# Editing a minibinder against a D-lysergyl-peptide-synthetase carrier domain

The target was the carrier domain of D-lysergyl-peptide-synthetase subunit 1 from Claviceps purpurea: PPSNATEHEILAIWARVLRIEPHTFGVHDSFFRLGGDSISSMRVAAACGVAGISVTVKDMFEYRTIRKLALARGVTQ

The starting design was a 90-residue minibinder: SYQIYAKRILKILKKILKEIRASGDDTKQVIKDVKKSMKDIKKAQNKEELKKFTQVVLKHLEKYLIEYDNGPVLNLFQEVFNQVIGAANS

Structure prediction before any mutation:
């Protein structure tokens, strides 16, 4: 389960982009195991940007999970 | 102007091949697929063909990067996306 507002928003974005229910996955699930790919990664990055969360395709492949992605974003300012 | 982006993408793909070969991963199929995509990109006659052929190679590299942890290739992969975005905006 998400532990902060950033994780909650990323989870909602992933659910929308991947077309899956938000309660069916959590912050430890890999984007690519949930059916994500590089195209959906671009869509996530765009949606995160609109929400003020800086995410790249590289970040999606490097971090893969919401927990890791949110932690990297919060730590690297 | 799409030719400038095609040249940049081909240069990045050459670097990607070098890094994949250096990795020790099981790489035979991805190298073959990337080389074929490079031939197609060289023949692209317009922005739409360049975009189409680049998307194909990105799919091949995506499969590799999901299976293998290769930081240098991942950095170069992001650079290809940057060129694709640049080409779309030009």
């Amino acid at each position: 389960p998400p532990s902060n507002a950033t994780e909650h928003e990323i989870l909602a974005i992933w659910a929308r982009v991947l077309r899956i229910e938000p309660h069916t996955f959590g912050v430890h699930d890999s984007f690519f195991r949930l059916g994500g790919d590089s195209i959906s990664s671009m869509r996530v990055a765009a949606a995160c940007g609109v929400a003020g969360i800086s995410v790249t395709v590289k970040d999606m492949f490097e971090y893969r999970t919401i927990r890791k992605l949110a932690l990297a974003r919060g730590v690297t300012q | 102007s799409y030719q400038i982006y095609a040249k940049r993408i081909l240069k990045i793909l050459k670097k990607i091949l070098k890094e994949i070969r250096a990795s020790g991963d099981d790489t035979k199929q991805v190298i073959k697929d990337v080389k074929k995509s490079m031939k197609d990109i060289k023949k692209a006659q317009n922005k739409e063909e360049l975009k189409k052929f680049t998307q194909v190679v990105l799919k091949h590299l995506e499969k590799y990067l999901i299976e293998y942890d290769n930081g240098p290739v991942l950095n170069l992969f992001q650079e290809v996306f940057n060129q694709v975005i640049g080409a779309a905006n030009s």

The site on the target comprised Phe32, Ser38, Ile39, Met42, Val57, Lys58, Phe61 and Glu62 in helices, and Asp37, Thr56 and Arg64 in loops. All structures and binding outcomes were computed, and none was measured.

Each round edited the working design, meaning the best so far. Initially this was the starting design, which had no reliable pose on the target, so its contacts were unknown.

## Round 1: Phe81Asp

An acid replaced aromatic Phe81 in binder helix 4. Taken alone, the variant was predicted to bind less tightly than the working design. It had no reliable pose either, so contacts could not explain the loss.

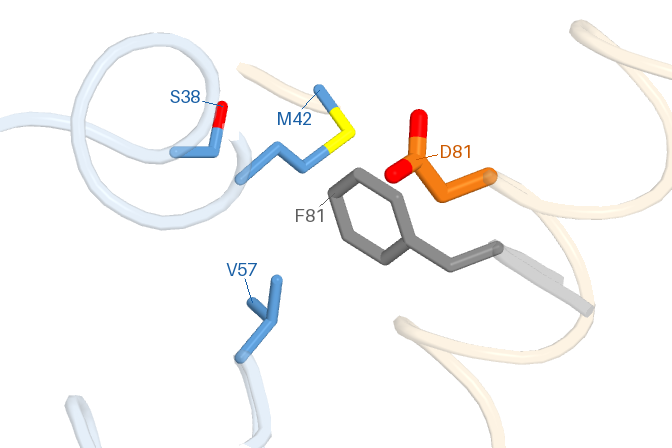
Phe81Asp, with the old side chain gray, the new one orange, and target Ser38, Met42 and Val57 blue. Here and below, any dashes link polar atoms that lie close in one sampled model; the text counts only contacts that most of the models share.

## Round 2: Val84Tyr

Small Val84 in binder helix 4 became a bulky tyrosine. The edit had a roughly neutral influence on predicted binding. The pose remained unsettled, and valine stayed.

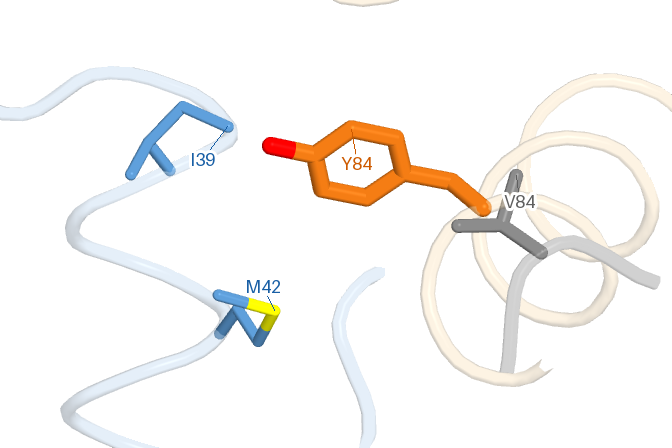
Val84Tyr with target Ile39 and Met42.

## Round 3: Glu62Met/Asn75Gly

Binder Glu62 in helix 3 lost its charge, and Asn75 in helix 4 its side chain. The pair rendered the binder less potent in the prediction. Glycine can destabilize a helix, but no dependable pose supported an explanation.

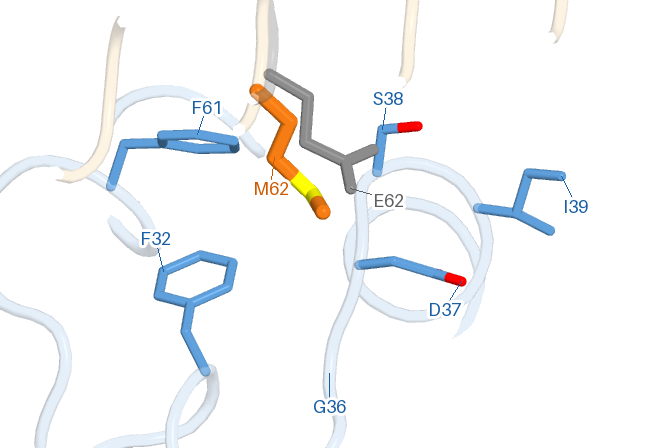
Glu62Met with target Phe32, Asp37, Ser38, Ile39 and Phe61.

## Round 4: Ile66Val

Ile66 in binder helix 3 was shortened by one carbon. Predicted binding deteriorated against the working design. Neither pose was secure enough to show why.

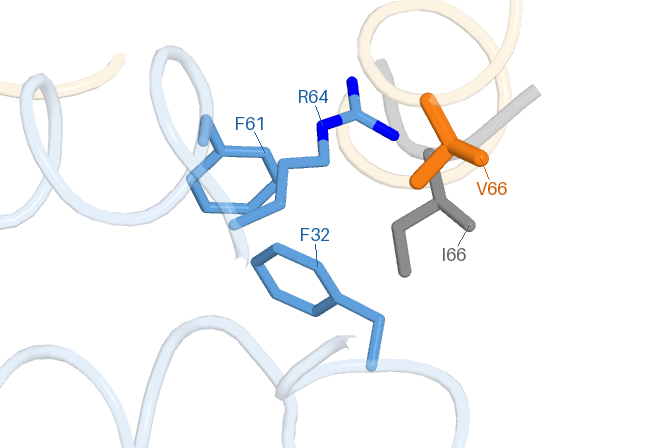
Ile66Val with target Phe32, Phe61 and Arg64.

## Round 5: Phe77Tyr

Phe77 in binder helix 4 gained a hydroxyl. The variant was expected to bind less tightly than the working design. Burying an unpaired hydroxyl is costly, though without a trustworthy pose this remained a guess.

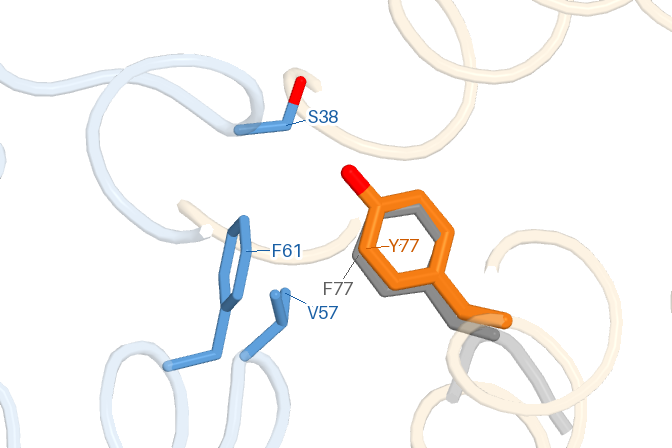
Phe77Tyr with target Ser38, Val57 and Phe61.

## Round 6: Glu62Leu/Leu74Gln

Binder Glu62 became hydrophobic, while Leu74 in helix 4 became polar. Together the edits disfavored modelled binding. Placement stayed uncertain, and their effects could not be separated.

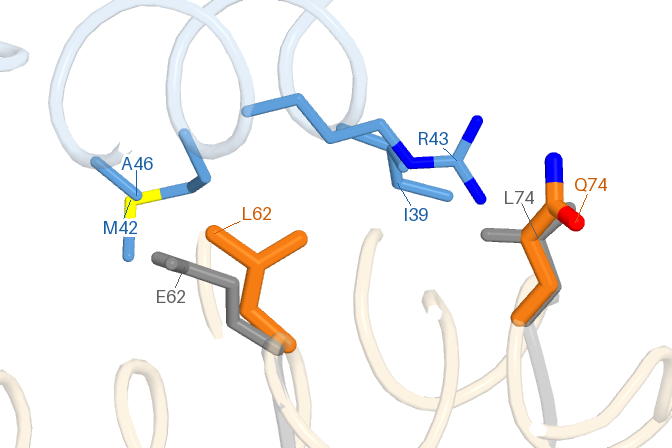
Glu62Leu/Leu74Gln, the old binder laid onto the new pose, with target Ile39, Met42, Arg43 and Ala46.

## Round 7: Ile66Phe/Leu74Ile

Binder Ile66 became aromatic and Leu74 became its beta-branched isomer. These edits left the binder computationally less potent. No firm contacts were available to explain this, and the starting design remained the working design.

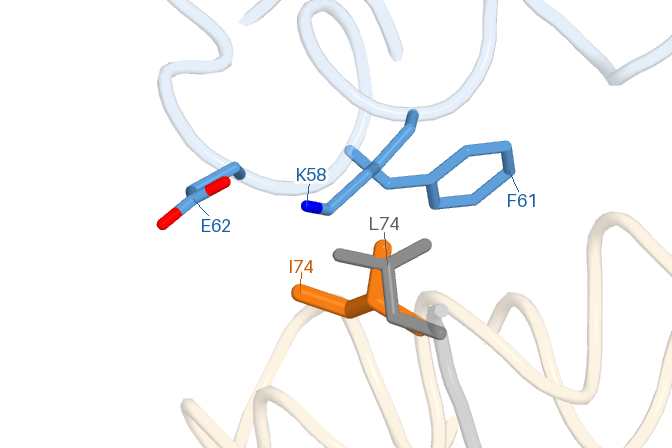
Leu74Ile with target Lys58, Phe61 and Glu62.

## Round 8: Ile66Leu/Gly71Lys

Binder Ile66 became leucine, and Gly71 in helix 4 became lysine. Predicted binding improved greatly, and the variant became the working design.

A well-defined pose emerged. Binder Leu66 rested against target Phe32 and Phe61, while binder Lys71 formed a salt bridge with target Glu62. Aliphatic packing against the rings and charge pairing could both have helped, as could the stronger helix preference of both new residues. Neither edit could be credited alone.

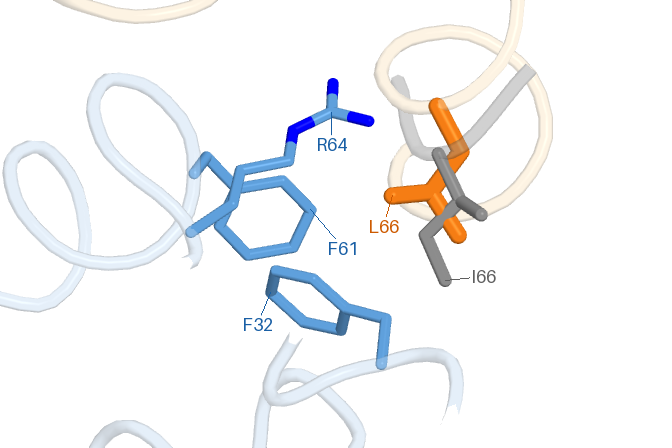
Ile66Leu with target Phe32, Phe61 and Arg64.

## Round 9: Lys59Glu/Leu74Met

Binder Lys59, salt-bridged to target Asp37, became glutamate. Binder Leu74, nestled against target Lys58, Phe61 and Glu62, became methionine. The variant was predicted to bind far less tightly. The defined pose disappeared, perhaps because the new acid repelled target Asp37, or because flexible methionine fitted less snugly.

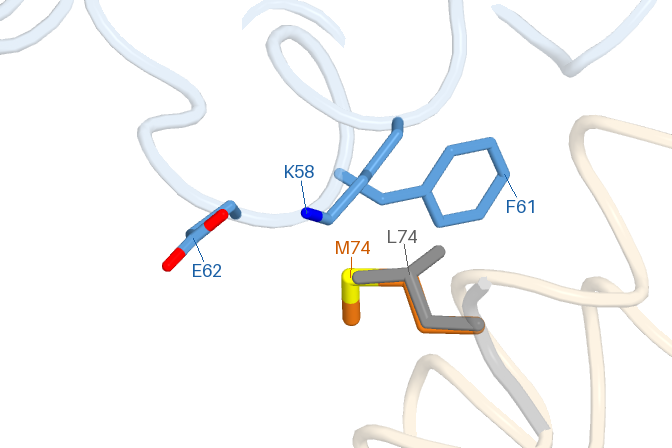
Leu74Met laid onto the earlier design's pose, with target Lys58, Phe61 and Glu62.

## Round 10: Leu66Glu/Phe77Trp

Glutamate replaced binder Leu66, which lay against target Phe32 and Phe61, and tryptophan replaced binder Phe77, which met target Ser38 and Phe61. The pair strongly disfavored predicted binding. No reliable pose remained. A charge beside the target's rings, an oversized indole, or both may have spoiled the packing.

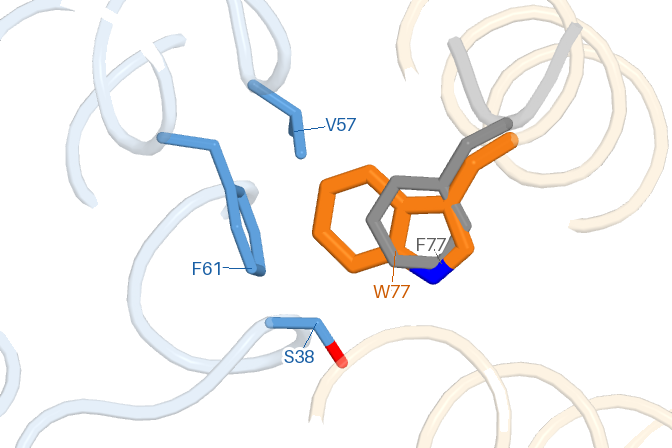
Phe77Trp laid onto the earlier design's pose, with target Ser38, Val57 and Phe61.

## Round 11: Leu65Val/Gln78Tyr

Binder Leu65, which contacted target Phe61 and hydrogen-bonded through its backbone to target Arg64, became valine. Binder Gln78, which hydrogen-bonded to the backbone of target Val57 and Lys58 and leaned on that lysine, became tyrosine. The edits rendered the binder less potent in the model.

Val65 kept leucine's contacts. Tyr78 lay against target Val57 and Lys58 without the hydrogen bonds, and binder Leu74 lost contact with target Lys58. Losing an amide suited to the target backbone seemed the likelier cause, although the edits were not separated.

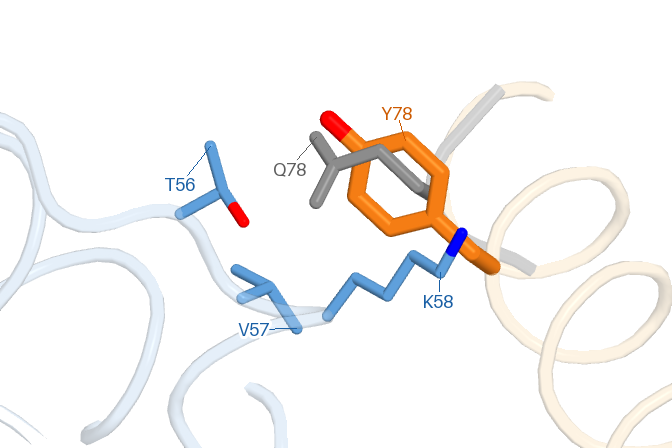
Gln78Tyr with target Thr56, Val57 and Lys58.

## Round 12: Val84Tyr

Tyrosine again replaced binder Val84, which had no consistent target contact in the working design. Predicted binding deteriorated. Tyr84 only grazed target Ile39, and binder Phe81 gained packing against the same residue. These added contacts did not explain the decline.

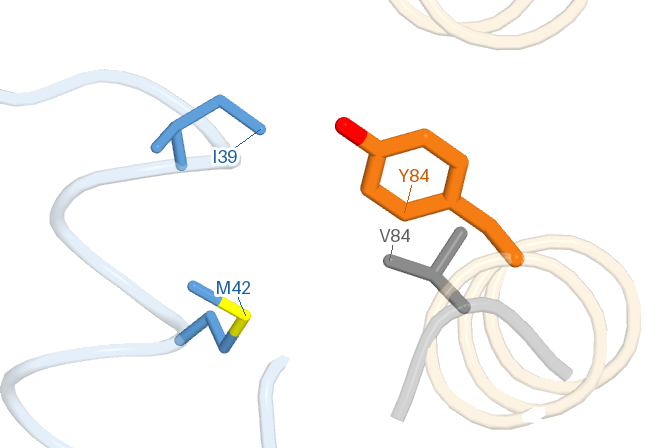
Val84Tyr with target Ile39 and Met42.

## Round 13: Leu74Tyr/Asn75Tyr

Tyrosines replaced binder Leu74, which sat against target Lys58, Phe61 and Glu62, and binder Asn75, which hydrogen-bonded to target Lys58. The variant was expected to bind far less tightly. It could not be placed reliably, possibly because the adjacent rings crowded the surface or the hydrogen bond was lost.

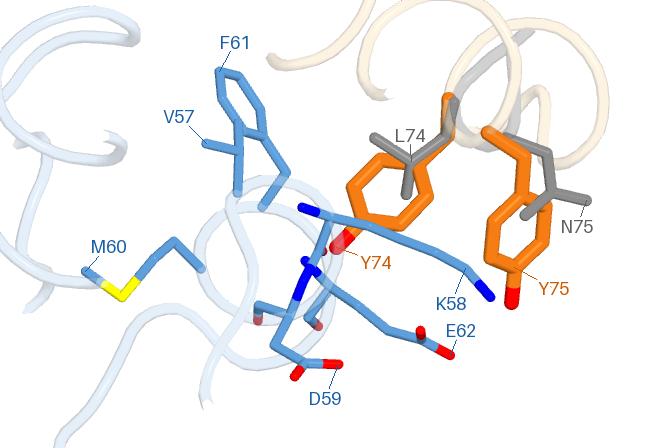
Leu74Tyr/Asn75Tyr laid onto the earlier design's pose, with target Val57 through Glu62.

## Round 14: Leu58Tyr/Glu62Leu

Binder Leu58, which brushed target Ser38, became tyrosine. Leucine replaced binder Glu62, which contacted target Asp37 and Phe61 and hydrogen-bonded to the backbone and side chain of target Ser38. The pair strongly disfavored modelled binding, and the pose became uncertain. Leucine's side chain cannot accept those hydrogen bonds, a plausible cause, though the tyrosine's bulk may have contributed.

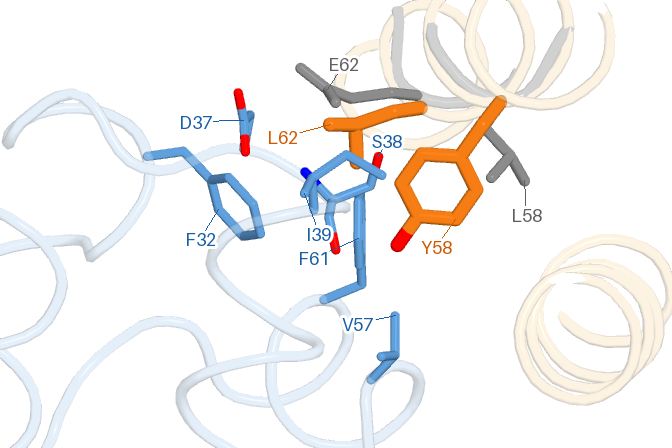
Leu58Tyr/Glu62Leu laid onto the earlier design's pose, with target Asp37, Ser38, Ile39 and Phe61.

## Round 15: Gly24Lys/Phe81Val

Binder Gly24, a loop residue without lasting target contact, became lysine. Binder Phe81, packed against target Ser38, Met42 and Val57, became valine. The edits rendered the binder more potent in the prediction, and both entered the working design.

Val81 still met target Met42 and Val57, Lys24 made no consistent contact, and binder Ile85 lost its packing against target Met42. The contacts offered no clear reason for the gain. Valine may have eased crowding, or lysine may have acted indirectly.

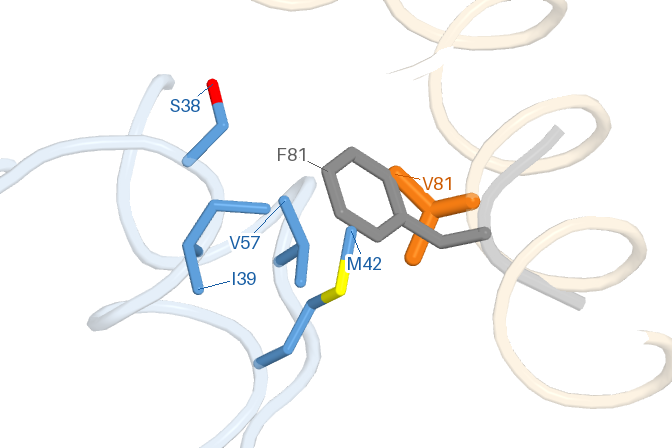
Phe81Val with target Ser38, Ile39, Met42 and Val57.

## Round 16: Val84Tyr

Binder Val84, now in slight contact with target Met42, again became tyrosine. Predicted binding improved over the working design, and the edit was kept.

Tyr84 settled against target Ile39 and Met42, and binder Ile85 regained its contact with that methionine. The same edit had been neutral in round 2 and unfavorable in round 12, both with binder Phe81 present. The smaller Val81, one helical turn away, probably left room for the ring to reach this hydrophobic patch.

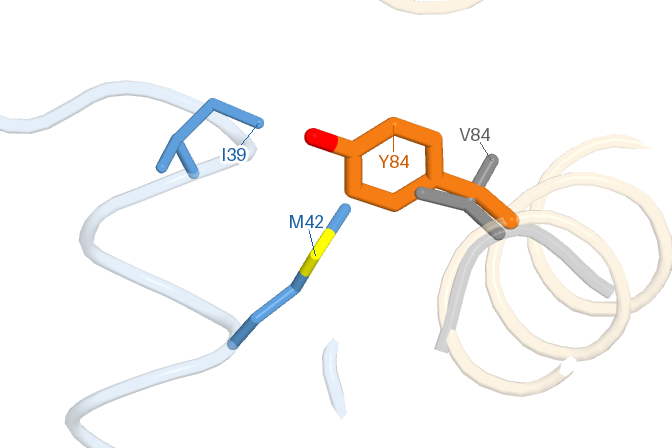
Val84Tyr with target Ile39 and Met42.

## Round 17: Gln55Val/Leu66Glu

Binder Gln55, resting on target Ile39, became valine, and binder Leu66, against target Phe32 and Phe61, became glutamate. The variant was predicted to bind far less tightly and had no dependable pose. As in round 10, a charge facing aromatic rings was a likely cause, though Leu66Glu was never tried alone.

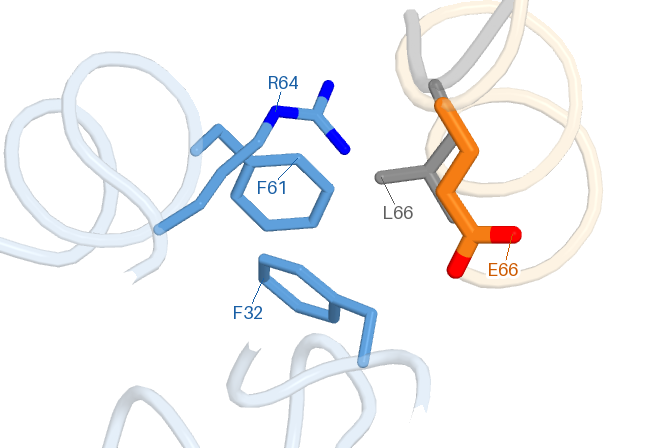
Leu66Glu with target Phe32, Phe61 and Arg64.

## Round 18: Glu62Val/Gln78Trp

Valine replaced binder Glu62, the hydrogen-bond partner of target Ser38. Tryptophan replaced binder Gln78, which bonded to the backbone of target Val57 and Lys58. Together they strongly disfavored computed binding. The pose became unreliable, plausibly because both helices lost polar anchors at once.

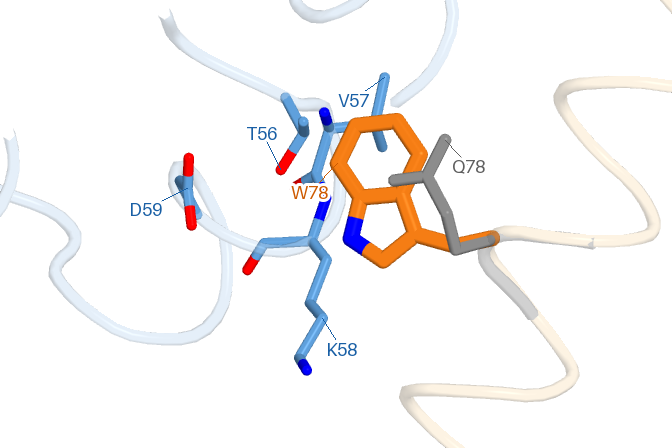
Gln78Trp laid onto the earlier design's pose, with target Thr56, Val57, Lys58 and Asp59.

## Round 19: Lys59Asp/Leu74Arg

Binder Lys59, by now only skimming target Asp37, became aspartate. Binder Leu74, against target Lys58 and Phe61, became arginine. The pair rendered the binder far less potent in the model, with no settled pose. Each edit put like charges near each other, so repulsion may have compounded a loss of hydrophobic packing.

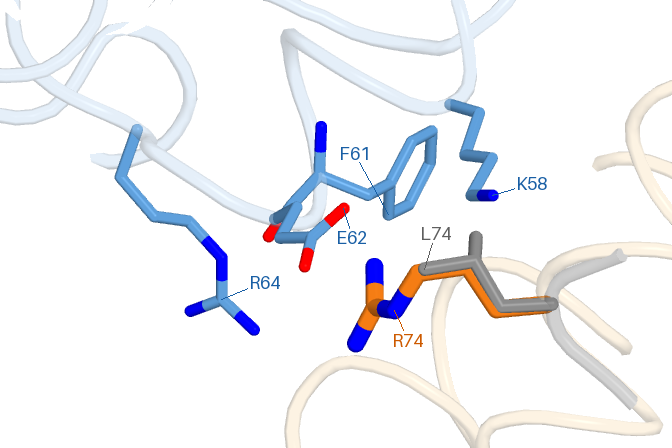
Leu74Arg laid onto the earlier design's pose, with target Lys58, Phe61, Glu62 and Arg64.

## The final design

The best design came from round 16 and carried Gly24Lys/Ile66Leu/Gly71Lys/Phe81Val/Val84Tyr. It was predicted to bind far better than the start, through a confidently modelled interface.

Its sequence was: SYQIYAKRILKILKKILKEIRASKDDTKQVIKDVKKSMKDIKKAQNKEELKKFTQVVLKHLEKYLLEYDNKPVLNLFQEVVNQYIGAANS

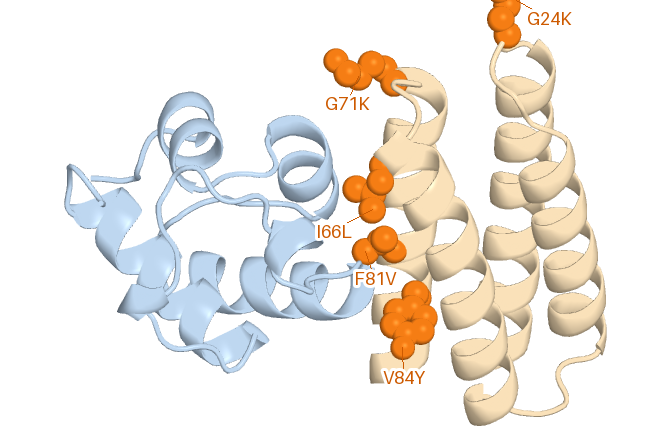
The final complex, with the target pale blue, the binder pale orange, and side chains that differ from the start as orange spheres.

## What this target wants from a binder

The predictions favored hydrophobic side chains from binder helices 3 and 4 gathered around target Phe61. Binder Leu65, Leu66, Leu74 and Phe77 supplied them, with Leu66 also reaching target Phe32. Another patch, target Ile39, Met42 and Val57, was covered by binder Gln55, Val81, Tyr84 and Ile85. Tyrosine at binder position 84 was favored only in the design with the smaller residue at 81.

The favored designs also matched the target's polar groups. Binder Glu62 offered a carboxylate to target Ser38, and binder Gln78 an amide to the backbone of target Val57 and Lys58. Binder Asn75 hydrogen-bonded to target Lys58, the backbone of binder Leu65 met target Arg64, and binder Lys71 paired with target Glu62.

On the binder, the predictions argued against acids at 59, 66 or 81, hydrophobic replacements at 62, aromatic rings at 75 or 78, enlarging Phe77, and every replacement tried for Leu74. Most of these warnings came from paired edits, so they applied more firmly to the combinations than to any single position.